Substitutions in a minibinder against peptide chain release factor 1

The target is peptide chain release factor 1 from Flavobacteriales, possibly a single domain of it.

Target sequence: MSEALDPRIAKLKERIDAWKSKVEGFEKEYSSNEADAVYGRFDRVENMKKNVARLEEYFNEIQGKAGAEYIQISNQMEAYFISLDISEHKLPLNVLQQDPKGA

Starting binder: SDRELVKALRELRDIIKEFLRAYGKEDAGAFIRRLRRLADKLKKLKGDFDDIGKRLVKYVANVLKQKDDPKFVDTLVQLLEIVEDFLDALEARQ

The predicted pose of the binder on its target:
Amino acid sequence: MSEALDPRIAKLKERIDAWKSKVEGFEKEYSSNEADAVYGRFDRVENMKKNVARLEEYFNEIQGKAGAEYIQISNQMEAYFISLDISEHKLPLNVLQQDPKGA
Amino acid sequence: SDRELVKALRELRDIIKEFLRAYGKEDAGAFIRRLRRLADKLKKLKGDFDDIGKRLVKYVANVLKQKDDPKFVDTLVQLLEIVEDFLDALEARQ
Repeated sequence: MSEALDPRIAKLKERIDAWKSKVEGFEKEYSSNEADAVYGRFDRVENMKKNVARLEEYFNEIQGKAGAEYIQISNQMEAYFISLDISEHKLPLNVLQQDPKGA
Repeated sequence: SDRELVKALRELRDIIKEFLRAYGKEDAGAFIRRLRRLADKLKKLKGDFDDIGKRLVKYVANVLKQKDDPKFVDTLVQLLEIVEDFLDALEARQ
């Protein structure tokens, strides 16, 4: 099973591991106090951590899947990758967080 | 440019909202054709966020092809939230 790793599966693992490492870096960078709280960066990093955890769950689920099941799970994973990409670009911006769009 | 991407994303938002409002009553084929026209508009755009926009439109089209999924409506609601967050990020850069 692991010896014949599908290149698509290997690539998904690489993407998830890269995001996990990056989000851990964001957590350290955006753990400071008042400005990060005003711009909602701490809450956004926590949501990114949840998205990475969700991707890890889907990665376990996609093992051994083929055809339509593979496509369905991989499409859902792509939604979380897109959400993470957007969140990363938003993190350094000074958007006032009185009411974040997702809340 | 960001201006054209924002216009395309607002159209995508409206397409998803319209489909959700009329869910069960509307021909999905017409909806997919609107998405394809939107994807064509995005093909002409260049920039950091433009590739994310292209991926999002493609993902929406894929979701619409799977409307028998019992989580279909929840998935569309999630996509709408992603589009709104993307718009917020783009507008905040200005």

Every structure and every effect on binding here comes from a prediction model's assessment of the interface, not from measurement.

We begin with I52F. Ile52, on the binder's third helix, rests against the target's Asp85 and Ile86. The substitution is predicted to impair binding severely, so the starting design remains our reference, the design to beat. The model cannot place the variant reliably, but a plausible reading is that a rigid aromatic ring is too large for this spot.

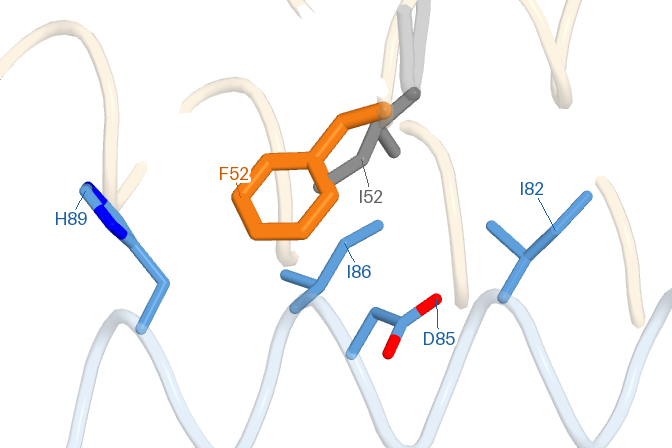
I52F beside target Ile82, Asp85, Ile86 and His89, with the old side chain in gray, the new one in orange and target residues in blue. The close-ups each come from a single predicted structure, whose polar contacts are dashed; the text goes by what most predictions agree on, which may be fewer bonds.

On the same helix, F49Y adds a hydroxyl to a ring that lies against the target's His89. This is predicted to be neutral, and the reference stands. Tyr49 keeps the contact, which suggests that either ring will serve.

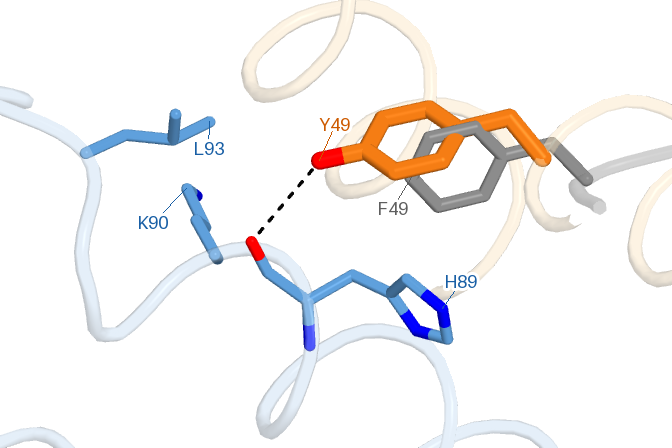
F49Y with target His89, Lys90 and Leu93.

Now take R55T, Q78E and D85G together. The binder's Arg55 forms salt bridges with target Glu78 and Asp85, touches target Ile82, and sits near the like charge of target Arg15. On the binder's fourth helix, Gln78 hydrogen-bonds to target Gln76, and Asp85 pairs with target Lys90. Predicted affinity is far lower, and the design is dropped. No dependable pose emerges. Removing charged partners from both helices is a likely cause, though we cannot separate the three substitutions.

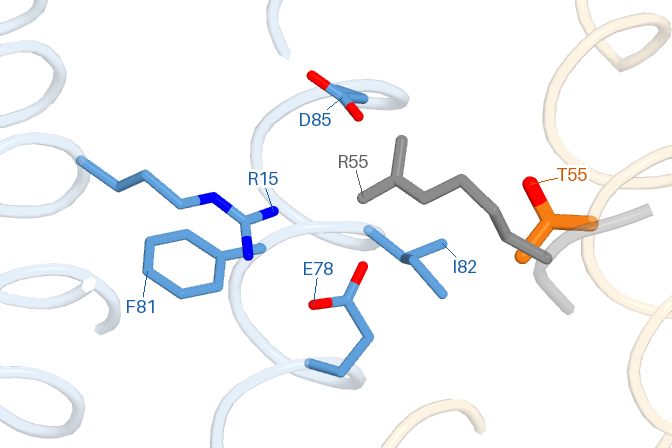
R55T with target Arg15, Glu78, Phe81, Ile82 and Asp85.

A89G removes a binder methyl group that meets the target's Lys90. By the model, this design is about as likely to bind, so alanine stays. Gly89 only grazes Lys90, and target His89 trades its contact with binder Phe49 for one with Ile52. The methyl appears to contribute little.

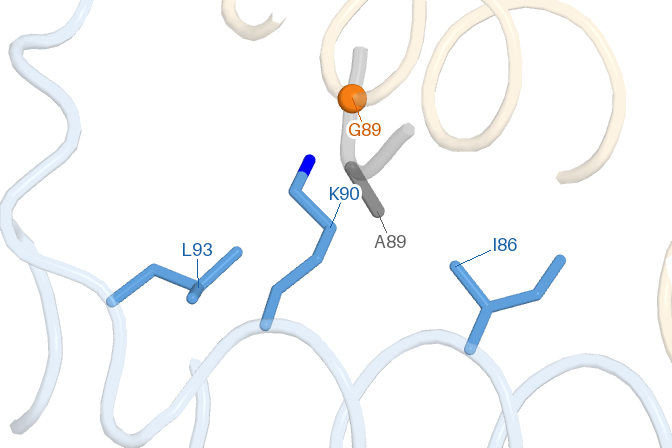
A89G with target Ile86, Lys90 and Leu93.

Back on the third helix, L56I moves the branch point of a side chain that leans on the target's Ile82. The substitution is predicted to improve binding, and this design becomes the reference. Yet Ile56 makes only slight contact with that isoleucine, and binder Phe49 loses target His89. The contacts do not explain the gain.

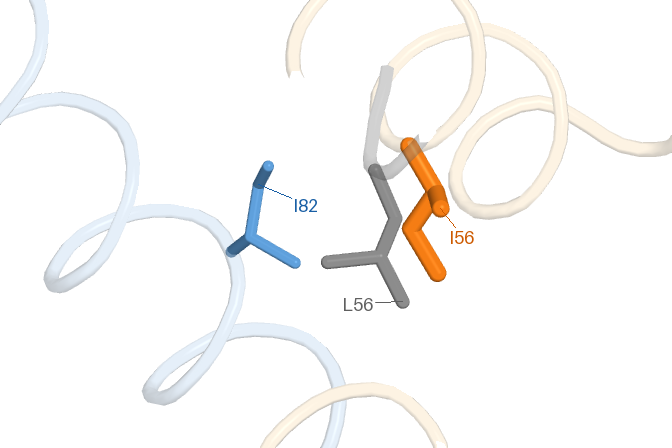
L56I with target Ile82.

The next design combines R55N, N62E and D69L. Binder Arg55 supplies the salt bridges we saw earlier, Asn62 touches and hydrogen-bonds to target Asn75, and Asp69, in a binder loop, hydrogen-bonds to target Gln72. The combination is predicted to weaken binding greatly and is not kept. The model finds no trustworthy placement. Asparagine lacks arginine's charge and reach, and a leucine side chain cannot hydrogen-bond, so lost polar pairings may be responsible.

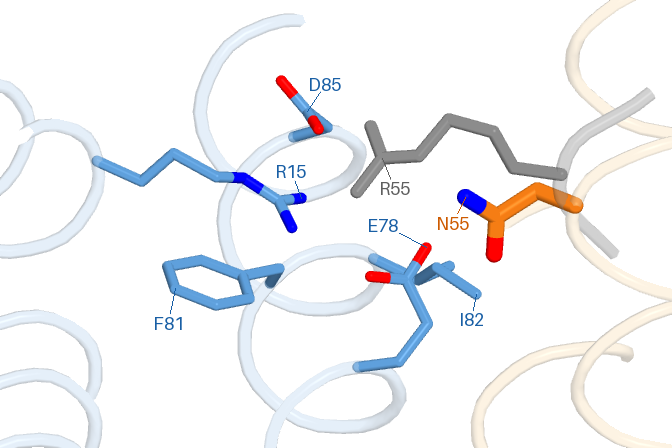
R55N, with the variant laid onto the earlier design's pose, beside target Arg15, Glu78, Phe81, Ile82 and Asp85.

Consider F72G, Q78V and F86L, all on the binder's fourth helix. Phe72 has no steady partner on the target, Gln78 hydrogen-bonds to target Gln76 and touches Ala79, and Phe86 sits against target Ile86. Predicted affinity is far higher, and all three enter the reference.

Val78 now nestles against target Ala79 and Tyr80, Leu86 keeps the contact with Ile86, and Gly72 still has no steady partner. The binder's third helix adjusts too. Phe49 regains target His89, and Tyr59 moves from target Ala79 to Asn75 and Glu78, while Arg55 loses its bridge to Glu78 and Asn62 its hydrogen bond to Asn75. Compact nonpolar side chains may let the fourth helix sit more snugly, but no single substitution can take the credit.

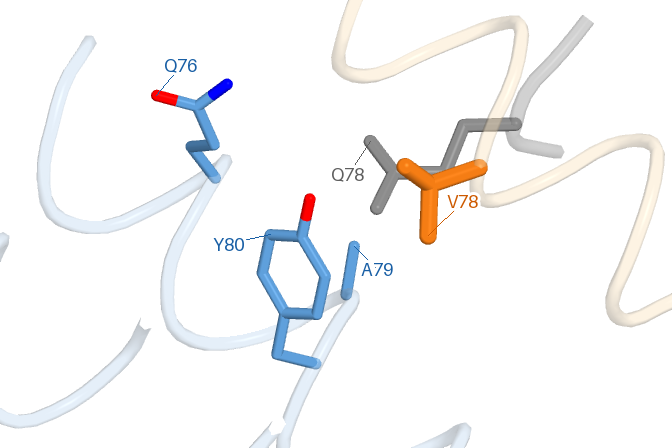
Q78V with target Gln76, Ala79 and Tyr80.

D48H, T75S and D85E also arrive as a group. Binder Asp48 touches target His89, and Thr75 touches target Gln76. Binder Asp85 forms salt bridges with target Arg44 and Lys90, lies against Ile86 and Lys90, and has a backbone hydrogen bond with that lysine. By the model, this design is much less likely to bind, and it is set aside. Its pose is too uncertain to read. Glutamate keeps the charge, but its extra length could upset the network at position 85, and the other two substitutions may matter as well.

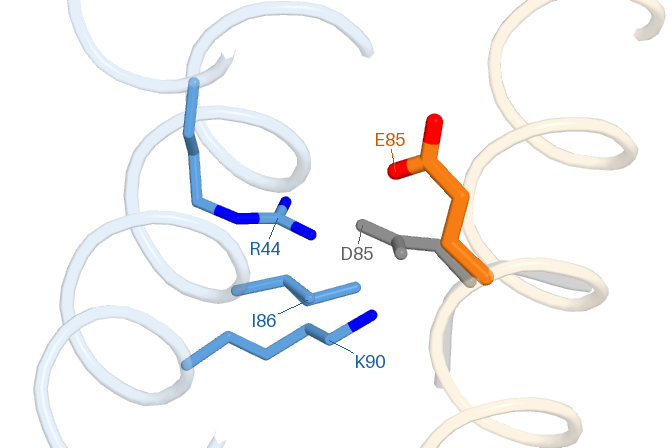
D85E, with the variant laid onto the earlier design's pose, beside target Arg44, Ile86 and Lys90.

Y59N replaces the binder ring that lies across target Asn75 and Glu78 with a small amide. It is predicted to strengthen binding and is carried forward. Asn59 hydrogen-bonds to the backbone of Asn75 and still touches Glu78, which recovers its salt bridge with binder Arg55. Some packing by the fourth helix against target Ala79 and Lys90 is lost. Perhaps removing the bulky ring gives the salt bridge room to form.

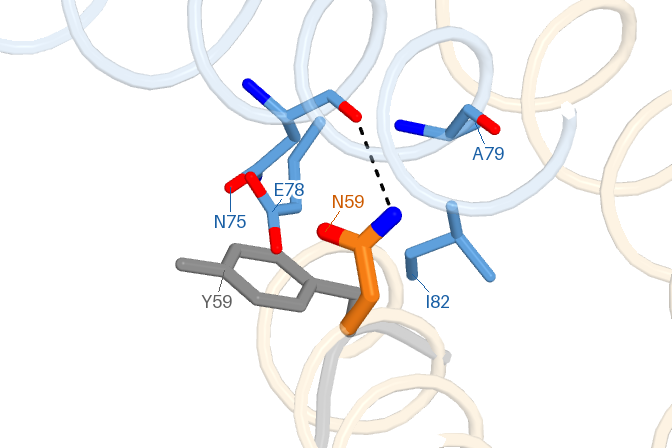
Y59N with target Asn75, Glu78, Ala79 and Ile82.

E91K reverses the charge of a binder residue with no lasting target contact. Predicted affinity is essentially unchanged, and the reference keeps Glu91. Lysine finds no steady partner either, which is probably why the charge matters little.

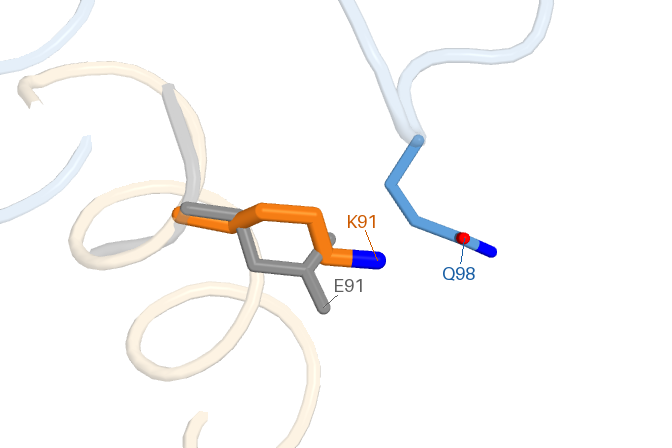
E91K with target Gln98.

We return to the binder's Phe49, still against target His89, with F49D. This substitution is predicted to be deleterious, so the ring stays. Asp49 hardly reaches the histidine, and binder Asp48 loses it too. Binder Ile52 parts from target Asp85, and binder Asp85 loses its bridge to target Arg44. Earlier designs gave up the Phe49 contact without a penalty, so the trouble may be a short, charged side chain unsettling its surroundings.

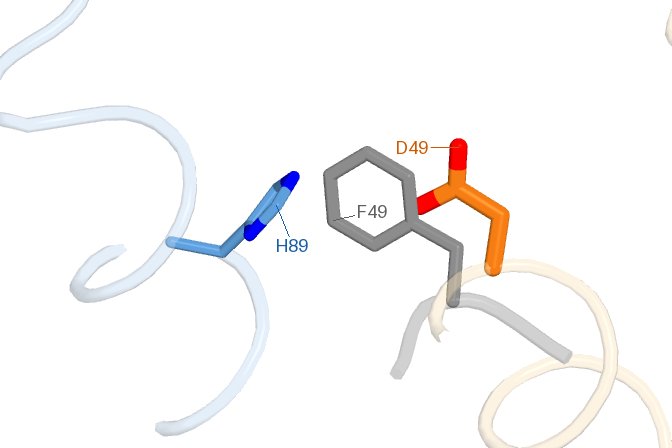
F49D with target His89.

Next come P70N, I82L and R93E. Pro70, in the binder's loop, brushes target Gln72. The binder's Ile82 sits among target Ala79, Ser83 and Ile86, and its Arg93 has no steady contact. Predicted affinity is lower, and the reference holds. Leu82 keeps those neighbors and adds the target's Ile82, Asn70 has no stable partner, and Glu93 just reaches target Leu93. Elsewhere, binder Gln66, Val78 and Asp85 lose their contacts with target Gln72, Tyr80 and Arg44, respectively. Those losses may outweigh the added packing, though we cannot say which substitution causes them.

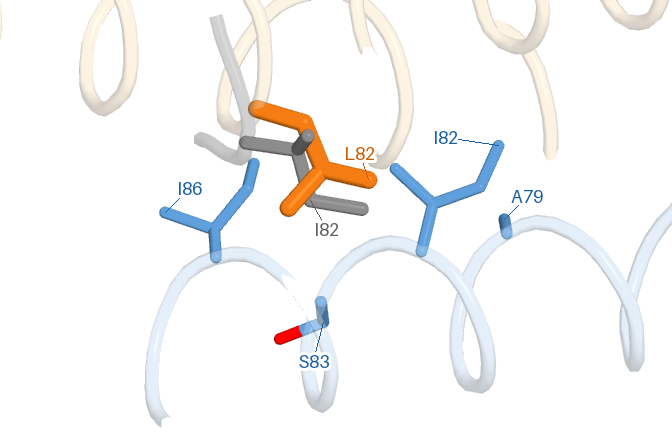
I82L with target Ala79, Ile82, Ser83 and Ile86.

Q66N shortens by one carbon a binder loop residue that rests on target Ile71 and Gln72. It is predicted to impair binding and is left behind. Asn66 only skims target Ala68, Ile71 and Gln72. Binder Lys71 also loses target Ile73, and binder Asp85 loses its backbone hydrogen bond with Lys90 of the target. Since the amide is retained, reach seems to be what counts.

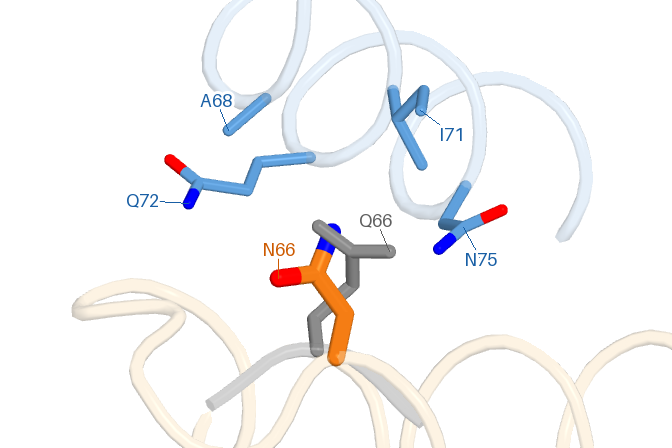
Q66N with target Ala68, Ile71, Gln72 and Asn75.

D74E lengthens by one carbon a binder residue in glancing contact with target Gln76. The predicted effect is neutral, and Asp74 remains. Glu74 gains a hydrogen bond to Gln76, but binder Thr75 loses its contact with that same residue, so the two changes may cancel.

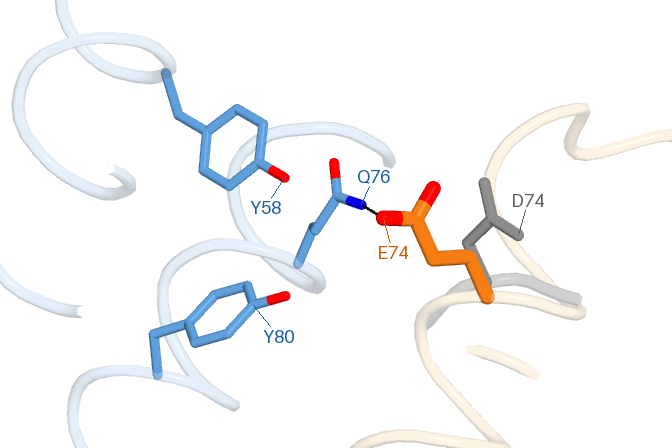
D74E with target Tyr58, Gln76 and Tyr80.

With N59E, an acid replaces the binder amide that bonds to the backbone of target Asn75 and touches Glu78. By the model, binding is about as likely as before, and the reference keeps asparagine. Glu59 lies against target Asn75, Glu78 and Ile82 without the hydrogen bond. That bond therefore looks replaceable, which fits the idea that shedding the tyrosine ring is what helps.

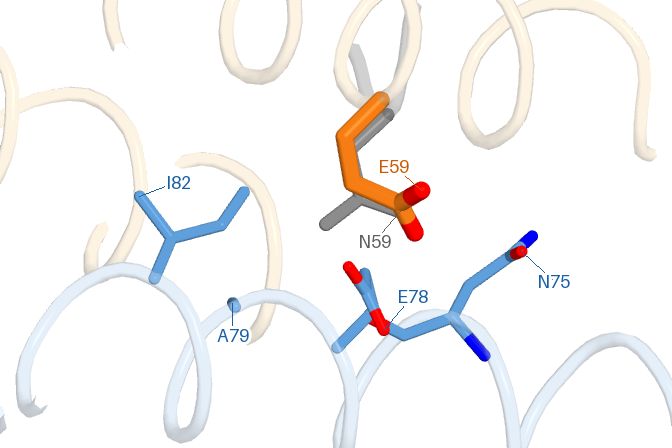
N59E with target Asn75, Glu78, Ala79 and Ile82.

Now consider R55Y, N59D and E91M. Binder Arg55 bridges to target Glu78 and Asp85, Asn59 has its bond to target Asn75, and Glu91 has no steady partner. Together they are predicted to be strongly deleterious, and none is retained. The binder adopts a different pose, in which none of the new residues holds a steady target contact. Removing a positive charge and adding a negative one beside an acidic patch plausibly disfavors the original placement, although the individual effects are not isolated.

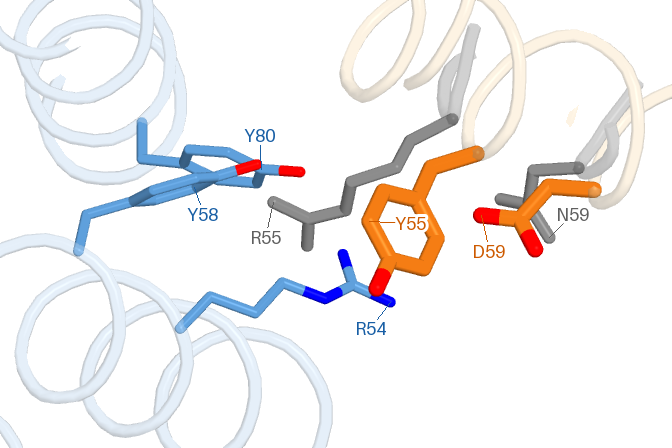
R55Y and N59D, with the old binder laid onto the new pose, beside target Arg54, Tyr58 and Tyr80.

K71Q removes the charge from a binder lysine that pairs with target Glu61 and lies along Ile73 and Gln76. Predicted affinity stays about level, and the reference is unchanged. Gln71 keeps only the contact with Gln76. The salt bridge seems to add little, as is common when water competes for the charges.

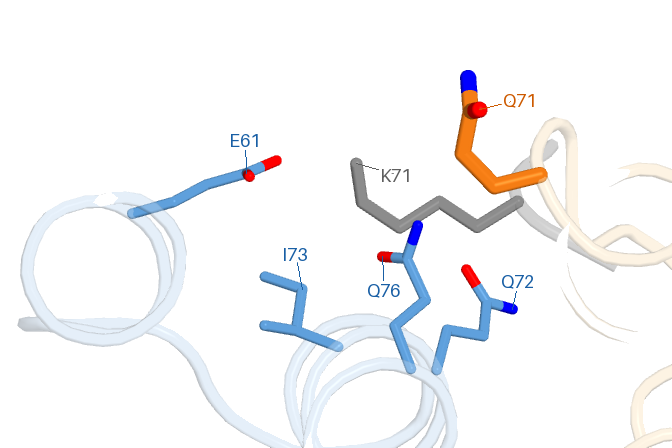
K71Q with target Glu61, Gln72, Ile73 and Gln76.

The best design overall carries L56I, Y59N, F72G, Q78V and F86L. Its predicted affinity is far higher than that of the start, and the model is confident about its interface.

Final binder: SDRELVKALRELRDIIKEFLRAYGKEDAGAFIRRLRRLADKLKKLKGDFDDIGKRIVKNVANVLKQKDDPKGVDTLVVLLEIVEDLLDALEARQ

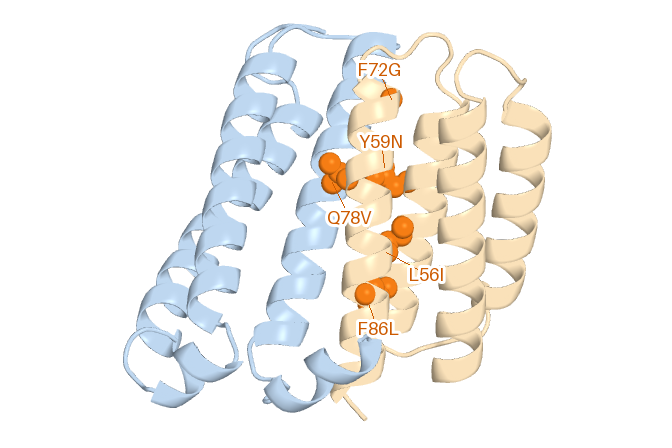
The whole final complex, with the target in pale blue, the binder in pale orange and the side chains that differ from the start as orange spheres.

So what does this target want from a binder? The predictions favor two helices presenting aliphatic side chains to the target's Ala79, Tyr80, Ile82 and Ile86. On the binder, these are Ile52, Ile56, Val78, Leu79, Ile82 and Leu86, with Val78 and Leu86 supported only as a set with Gly72. Around them, the model favors binder Arg55 facing target Glu78 and Asp85, and binder Asp85 facing target Arg44 and Lys90. Every design that alters either is predicted to bind far more weakly, though each also carries other substitutions.

Elsewhere on the binder, the predictions favor an aromatic ring at 49, asparagine or glutamate over tyrosine at 59, and the reach of glutamine at 66. Positions 71, 74, 89 and 91 tolerate the single substitutions tried. What the predictions advise against is phenylalanine at 52, aspartate at 49, a shorter side chain at 66, and combinations that disturb the charged pairs at 55 and 85.